# Designing a minibinder against orotidine 5'-phosphate decarboxylase

Our target is orotidine 5'-phosphate decarboxylase, an enzyme of pyrimidine biosynthesis. The site is a mostly helical surface that mixes nonpolar, polar and charged side chains.

Target sequence: MMSKMPIIKRKKSIIPSCDVATLGRLRELVDQTHSVEGIGAYKVGFGLVIPYGMKKVVETIRKITDHPIIYDHQKAATDIPDTGAKFMKACKDSGCSAVILFPEAGPATEEAWINAAKKEKINAIIGGEMTHKGFLESDKGFLKDDMPKRAYTIAANLGIKDFVVPGNKPEKITEYKSMLEAMNVKPALYSPGLITQGGSITEGAKAAGSNWHAIIGRAIYQAKDINKAAKQLVKEIRNI

Starting binder, 79 residues: NKELERRVDEAYSKVMKKLKVLEKARKRLKKLEDDSDSSDDEIAEARRAVSKTKKKAQKAIKKWKAAWSERDKARAAAS

Modelled complex:
């Protein structure tokens, strides 16, 4: 049986998106939020990892909390199949808990990168549809409209239970959840695109159901009082 | 090997077809549920359509998973 522990223990959580410029700001953000009941993980991006290295970023967070650390390169799985092994080893060796993949390079890359994650025993969270305008062909993007469904269904068949879905598109969240449930997957859903990108936490939570993690950036790290902002967001997601 | 890949691709094409029909049925149900003028009979019929198309999608998914598994076994034997 392939029953794995979930990446995030609680079913509903807030994930601060740590898109700050320095390790000092990162430490401040984590200090102010890690003890707030309802924070599930920290998401870090290339803005910290490129200048400081992933190992240093992870160490900064680990000195404060054991919460999961999710690396979102946002270009992960847009390369050829063979590079997946190097990517996953680098992420694992640097101590991150999970990686987000948007496998826009196609099904061969997606399969290879998911299998590489399995081999390194690092969790993968699979994205398909992004939050911005101009992503899919029907919205004048480069990708066919069925690309997210293809990415999610292949990932589900490979045993993935964790998926990124766009928080500003609640009808799409419902659609993708319904599709995954038809495949006998009870997904954990992770949603960016909330608040500052126009997505409603209430509408996102209703669409995603009880196993949902809201990825929130500027509303937390640019808040006048980071701790209060985090507490308020946790209370909001809890009341839905 | 090429035949096994073709079978996976064909089975998957059918999965995507059935999922598209399910999506249409689910959107119709949502529209009726949101419309205060919808009758109980209309909503009940739309719910049955969602259930029926879900079962058809699940059948196609099972066939696709079987084709995928057979291809994986062949790949493992060849490596």
């Amino acid at each position: 049986m392939m029953s794995k522990m979930p990446i995030i223990k609680r079913k509903k959580s807030i994930i601060p998106s740590c898109d700050v410029a320095t390790l000092g700001r990162l430490r401040e953000l984590v200090d102010q939020t890690h003890s707030v009941e309802g924070i599930g993980a920290y998401k870090v991006g290339f803005g910290l990892v490129i200048p400081y290295g992933m190992k240093k970023v992870v160490e900064t967070i680990r000195k404060i909390t054991d919460h999961p650390i999710i690396y979102d390169h946002q270009k992960a799985a847009t390369d050829i199949p063979d590079t997946g092994a190097k990517f996953m080893k680098a992420c694992k060796d640097s101590g991150c808990s999970a990686v987000i993949l948007f496998p826009e390079a196609g099904p061969a890359t997606e399969e290879a990168w998911i299998n590489a994650a399995k081999k390194e025993k690092i969790n993968a969270i699979i994205g398909g549809e992004m939050t911005h305008k101009g992503f899919l062909e029907s919205d004048k993007g480069f990708l066919k409209d069925d690309m997210p469904k293809r990415a999610y269904t292949i990932a589900a068949n490979l045993g993935i239970k964790d998926f990124v879905v766009p928080g500003n598109k609640p009808e799409k969240i419902t659609e993708y959840k319904s599709m995954l449930e038809a495949m006998n997957v009870k997904p954990a859903l992770y949603s960016p695109g909330l608040i500052t990108q126009g997505g409603s936490i209430t509408e996102g939570a209703k669409a995603a159901g009880s196993n949902w993690h809201a990825i929130i950036g500027r509303a937390i790290y640019q808040a006048k009082d980071i701790n209060k902002a985090a507490k308020q967001l946790v209370k909001e997601i809890r009341n839905i | 090997n090429k035949e096994l890949e073709r079978r996976v691709d064909e089975a998957y094409s059918k999965v995507m077809k059935k999922l598209k029909v399910l999506e249409k049925a689910r959107k119709r149900l949502k529209k009726l549920e949101d419309d205060s003028d919808s009758s109980d009979d209309e909503i009940a019929e739309a719910r049955r359509a969602v259930s029926k198309t879900k079962k058809k999608a699940q059948k196609a998914i099972k066939k696709w998973k079987a084709a995928w598994s057979e291809r994986d076994k062949a790949r493992a034997a060849a490596s």

The binder's first helix sets Tyr12, Met16 and Leu19 against target Arg150, Lys149 and Met179, respectively. Its second lays Ile61 on Met183, Trp64 across Thr153, Ile154 and Asn157, and Trp68 on Glu111 and Leu158.

Every structure and shift in binding described here is computed, and none is measured. Each candidate makes one change to the template, the best design so far.

## 1. Glu23Asp

What happens if we shorten an acid on the first helix? Glu23Asp is predicted to be neutral, so the template stands. Either side chain rests against target Glu175, leaving like charges close together.

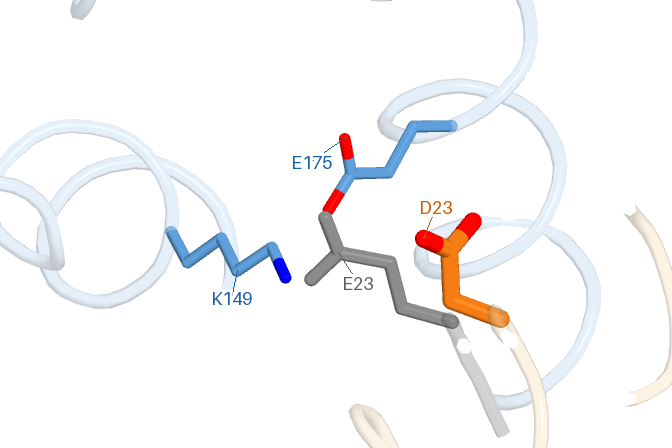
Glu23Asp, with the old side chain in gray, the new one in orange, and target Lys149 and Glu175 in blue. Only one of the repeated predictions is pictured each time, with dashes for its possible hydrogen bonds; some don't hold up in repeat predictions, and the text doesn't count them.

## 2. Arg75Leu

How does leucine fare near the end of the second helix? Arg75Leu underperforms in silico and is dropped. Arginine forms a salt bridge with target Glu111, whereas leucine finds no lasting partner. Binder Arg26 gains a hydrogen bond to the backbone of target Ser178, apparently too little compensation in this template.

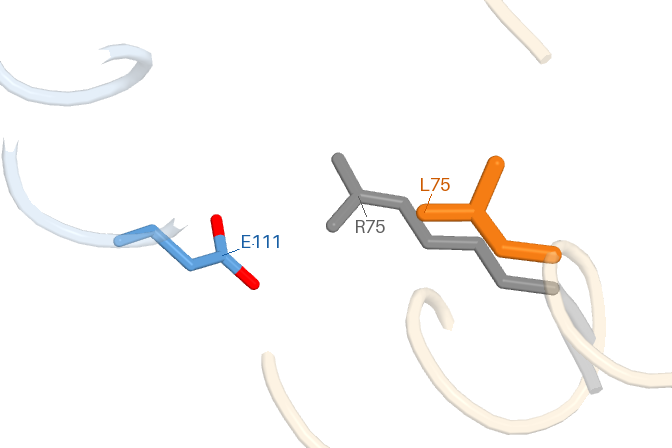
Arg75Leu beside target Glu111.

## 3. Leu19Gln

What if a nonpolar residue on the first helix turns polar? Leu19Gln brings a large predicted loss. Leucine lies against target Met179, while the glutamine variant cannot be placed reliably. An amide probably makes a poor partner for greasy methionine.

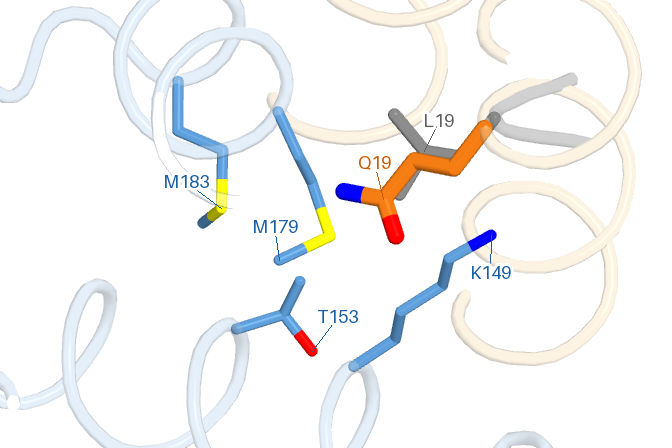
Leu19Gln, overlaid on the earlier design's pose, with target Lys149, Thr153, Met179 and Met183.

## 4. Lys65Glu

Suppose we reverse a charge on the second helix: what follows? Lys65Glu is predicted to be severely damaging. Lysine only grazes target Asn157 and Met183, yet with glutamate the binding arrangement becomes uncertain. Such faint contacts do not explain so large an effect.

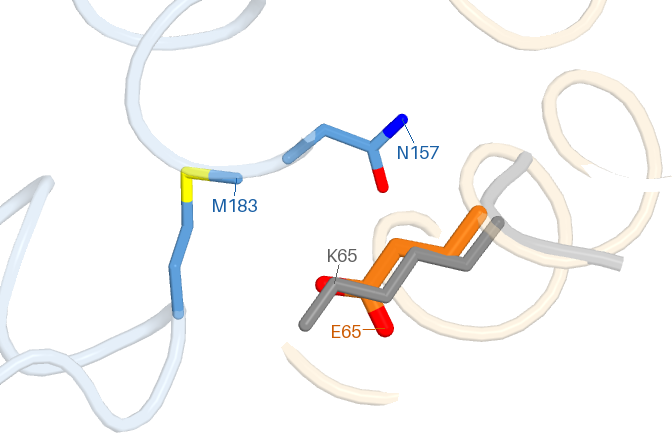
Lys65Glu with target Asn157 and Met183.

## 5. Arg71Phe

What does an aromatic ring do further along that helix? With Arg71Phe, the modelled interface deteriorates sharply. Arginine pairs with target Glu111, and the variant has no dependable placement. Losing that charge pairing is a plausible contributor.

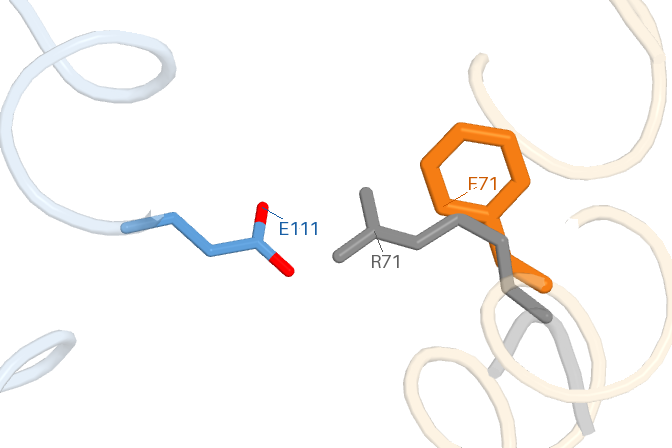
Arg71Phe beside target Glu111.

## 6. Leu19Ser

How does a small hydroxyl side chain compare with leucine? Leu19Ser is predicted to be strongly deleterious, and the starting design remains the template. As with glutamine, the binder's position is unresolved. Polar residues of different sizes fare alike, suggesting that target Met179 needs nonpolar cover.

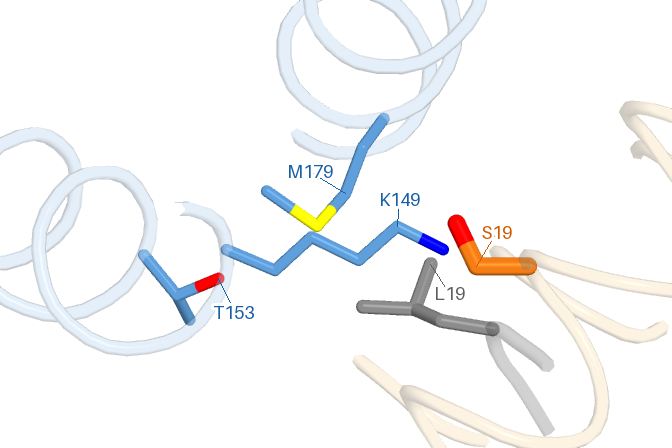
Leu19Ser with target Lys149, Thr153 and Met179.

## 7. Leu19Phe

And phenylalanine at the same position? Leu19Phe outperforms the template in silico and replaces it. The ring keeps leucine's contact with target Met179, probably offering a broader version of the nonpolar surface that glutamine and serine lack. Elsewhere, binder Ile61 now meets target Ala182, and binder Tyr12 moves its hydrogen bond from target Thr153 to the backbone of Arg150, so the benefit may be spread out.

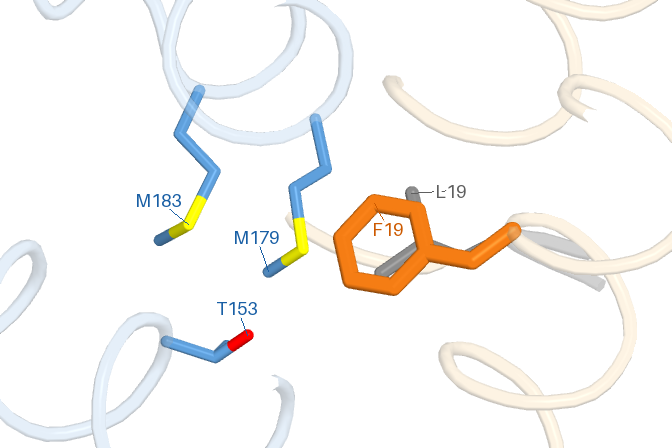
Leu19Phe with target Thr153, Met179 and Met183.

## 8. Glu23Arg

What comes of placing a positive charge opposite target Glu175? Glu23Arg produces a large predicted loss. Arginine keeps the packing and turns the like-charge pairing into a salt bridge, while binder Arg26 loses touch with target Thr174. These contacts hardly account for the outcome, though repulsion from nearby target Lys149 may contribute.

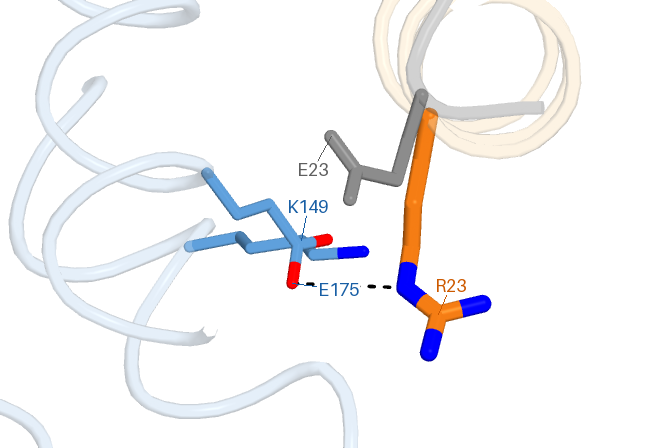
Glu23Arg with target Lys149 and Glu175.

## 9. Lys54Arg

Does the kind of positive side chain matter at this second-helix position? Lys54Arg is predicted to be tolerated, without earning a place in the template. Lysine leans on target Ala182, which arginine merely brushes, and binder Gln58 loses its hydrogen bond to that alanine's backbone. Neither contact seems decisive.

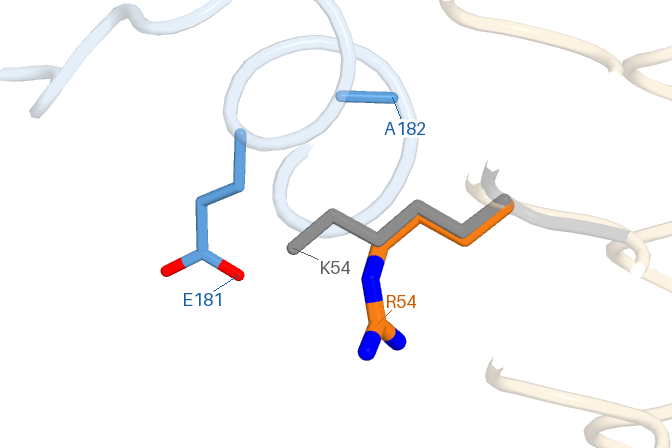
Lys54Arg with target Glu181 and Ala182.

## 10. Arg71Leu

What about leucine at binder position 71? Arg71Leu underperforms in silico. The salt bridge to target Glu111 disappears with nothing steady in its place, and binder Trp68 also loses contact with that glutamate. Together with the phenylalanine candidate, this suggests that the position favors a positive charge over nonpolar bulk.

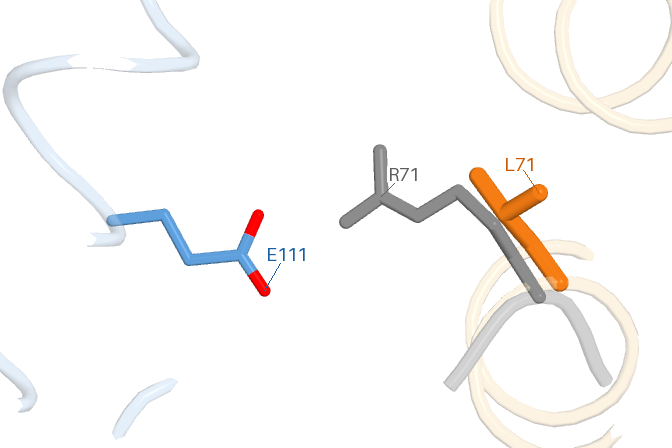
Arg71Leu beside target Glu111.

## 11. Glu23Asp

How does the shorter acid behave now that the binder carries Phe19? Glu23Asp is again predicted to be neutral, and glutamate stays. Aspartate adds a salt bridge to target Lys149 but still presses against Glu175. A new charge pair need not yield a net advantage, perhaps because charged groups must shed water to meet.

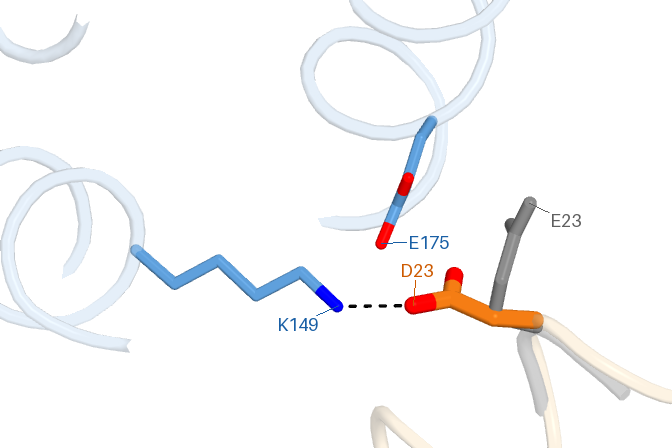
Glu23Asp with target Lys149 and Glu175.

## 12. Tyr12Leu

What happens when a first-helix tyrosine gives way to leucine? Tyr12Leu is predicted to be advantageous and joins Phe19 in the template. Leucine gives up the hydrogen bond to the backbone of target Arg150, keeps the packing against Arg150 and Thr153, and reaches Ile154. Binder Met16 also gains contact with Arg150, although binder Arg26 and Ile61 part from target Thr174 and Ala182, respectively. A closer nonpolar fit seems to outweigh what is surrendered.

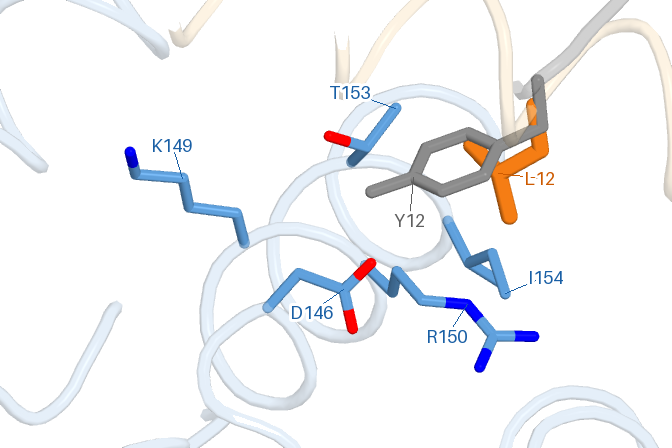
Tyr12Leu with target Asp146, Lys149, Arg150, Thr153 and Ile154.

## 13. Trp68Val

How much does size count at binder position 68? Trp68Val leaves predicted binding about level and is not adopted. Tryptophan covers target Glu111, Ile154 and Leu158, whereas valine just skims Asn157. Binder Asp72, however, no longer sits close to Glu111, and relief of that repulsion might offset the lost packing.

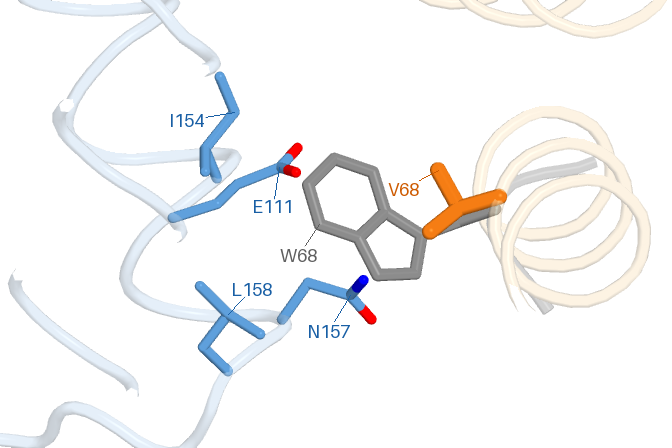
Trp68Val with target Glu111, Ile154, Asn157 and Leu158.

## 14. Arg75Glu

What does an acid do at binder position 75? Arg75Glu is predicted to be tolerated, though the template keeps arginine. The salt bridge to target Glu111 goes, glutamate makes no stable contact, and binder Met16 picks up target Thr153. The bridge therefore looks dispensable here, and its removal may not fully explain the leucine result on the earlier template.

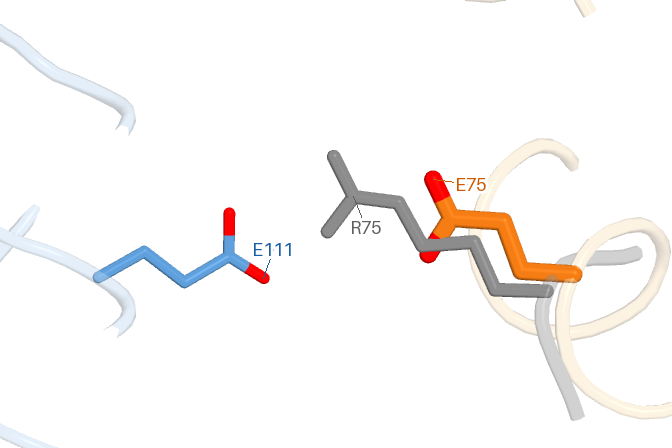
Arg75Glu beside target Glu111.

## 15. Leu22Phe

What if we enlarge another first-helix leucine? With Leu22Phe, the modelled interface improves, and this candidate becomes the template. Leucine scarcely reaches target Ala182, while phenylalanine settles against Ser178. The longer, flat side chain probably covers surface that leucine leaves open.

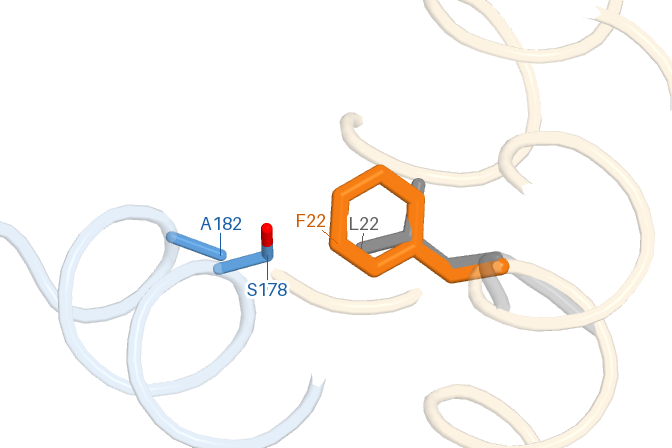
Leu22Phe with target Ser178 and Ala182.

## 16. Ser13Asp

What follows from swapping a first-helix serine for an acid? Ser13Asp is predicted to be neutral and is not carried forward. Serine has no consistent partner, whereas aspartate forms a salt bridge with target Arg150. Competition from water may leave that pair worth little.

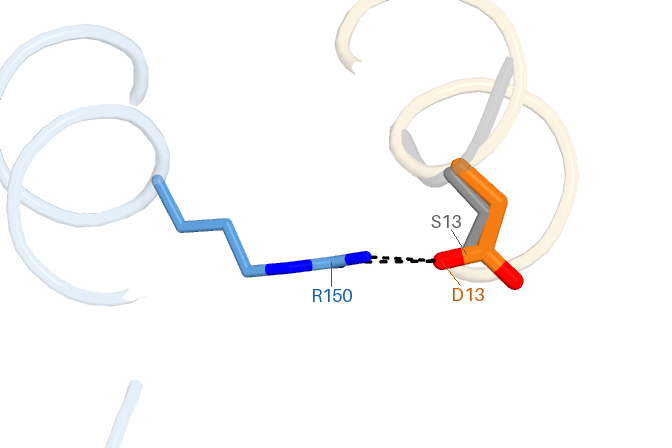
Ser13Asp beside target Arg150.

## The resulting design

The best design carries Tyr12Leu, Leu19Phe and Leu22Phe, all on the first helix. It shows a large predicted gain over the start, and its interface is modelled with confidence.

Final sequence: NKELERRVDEALSKVMKKFKVFEKARKRLKKLEDDSDSSDDEIAEARRAVSKTKKKAQKAIKKWKAAWSERDKARAAAS

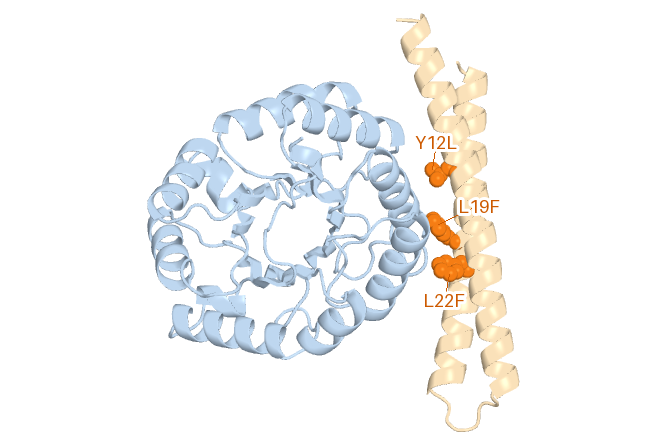
The final complex, with the target in pale blue, the binder in pale orange, and side chains that differ from the start as orange spheres.

## What does this target want from a binder?

The predictions favor nonpolar packing along the binder's first helix: leucine at 12 against target Arg150, Thr153 and Ile154, phenylalanine at 19 against Met179 and Met183, and phenylalanine at 22 against Ser178. Binder Met16, Ile61 and Trp64 supply further packing, although no candidate tests them.

Among the binder's charges, they favor arginine at 71 facing target Glu111, an acid of either length at 23 near target Lys149, and lysine over glutamate at 65. Position 54 accepts arginine and 68 accepts valine, while the evidence at 75 is mixed.

They disfavor polar residues at 19, nonpolar replacements at 71, and charge reversal at 23 or 65. No added salt bridge brings a predicted gain in these candidates, whereas every retained change reshapes nonpolar contact.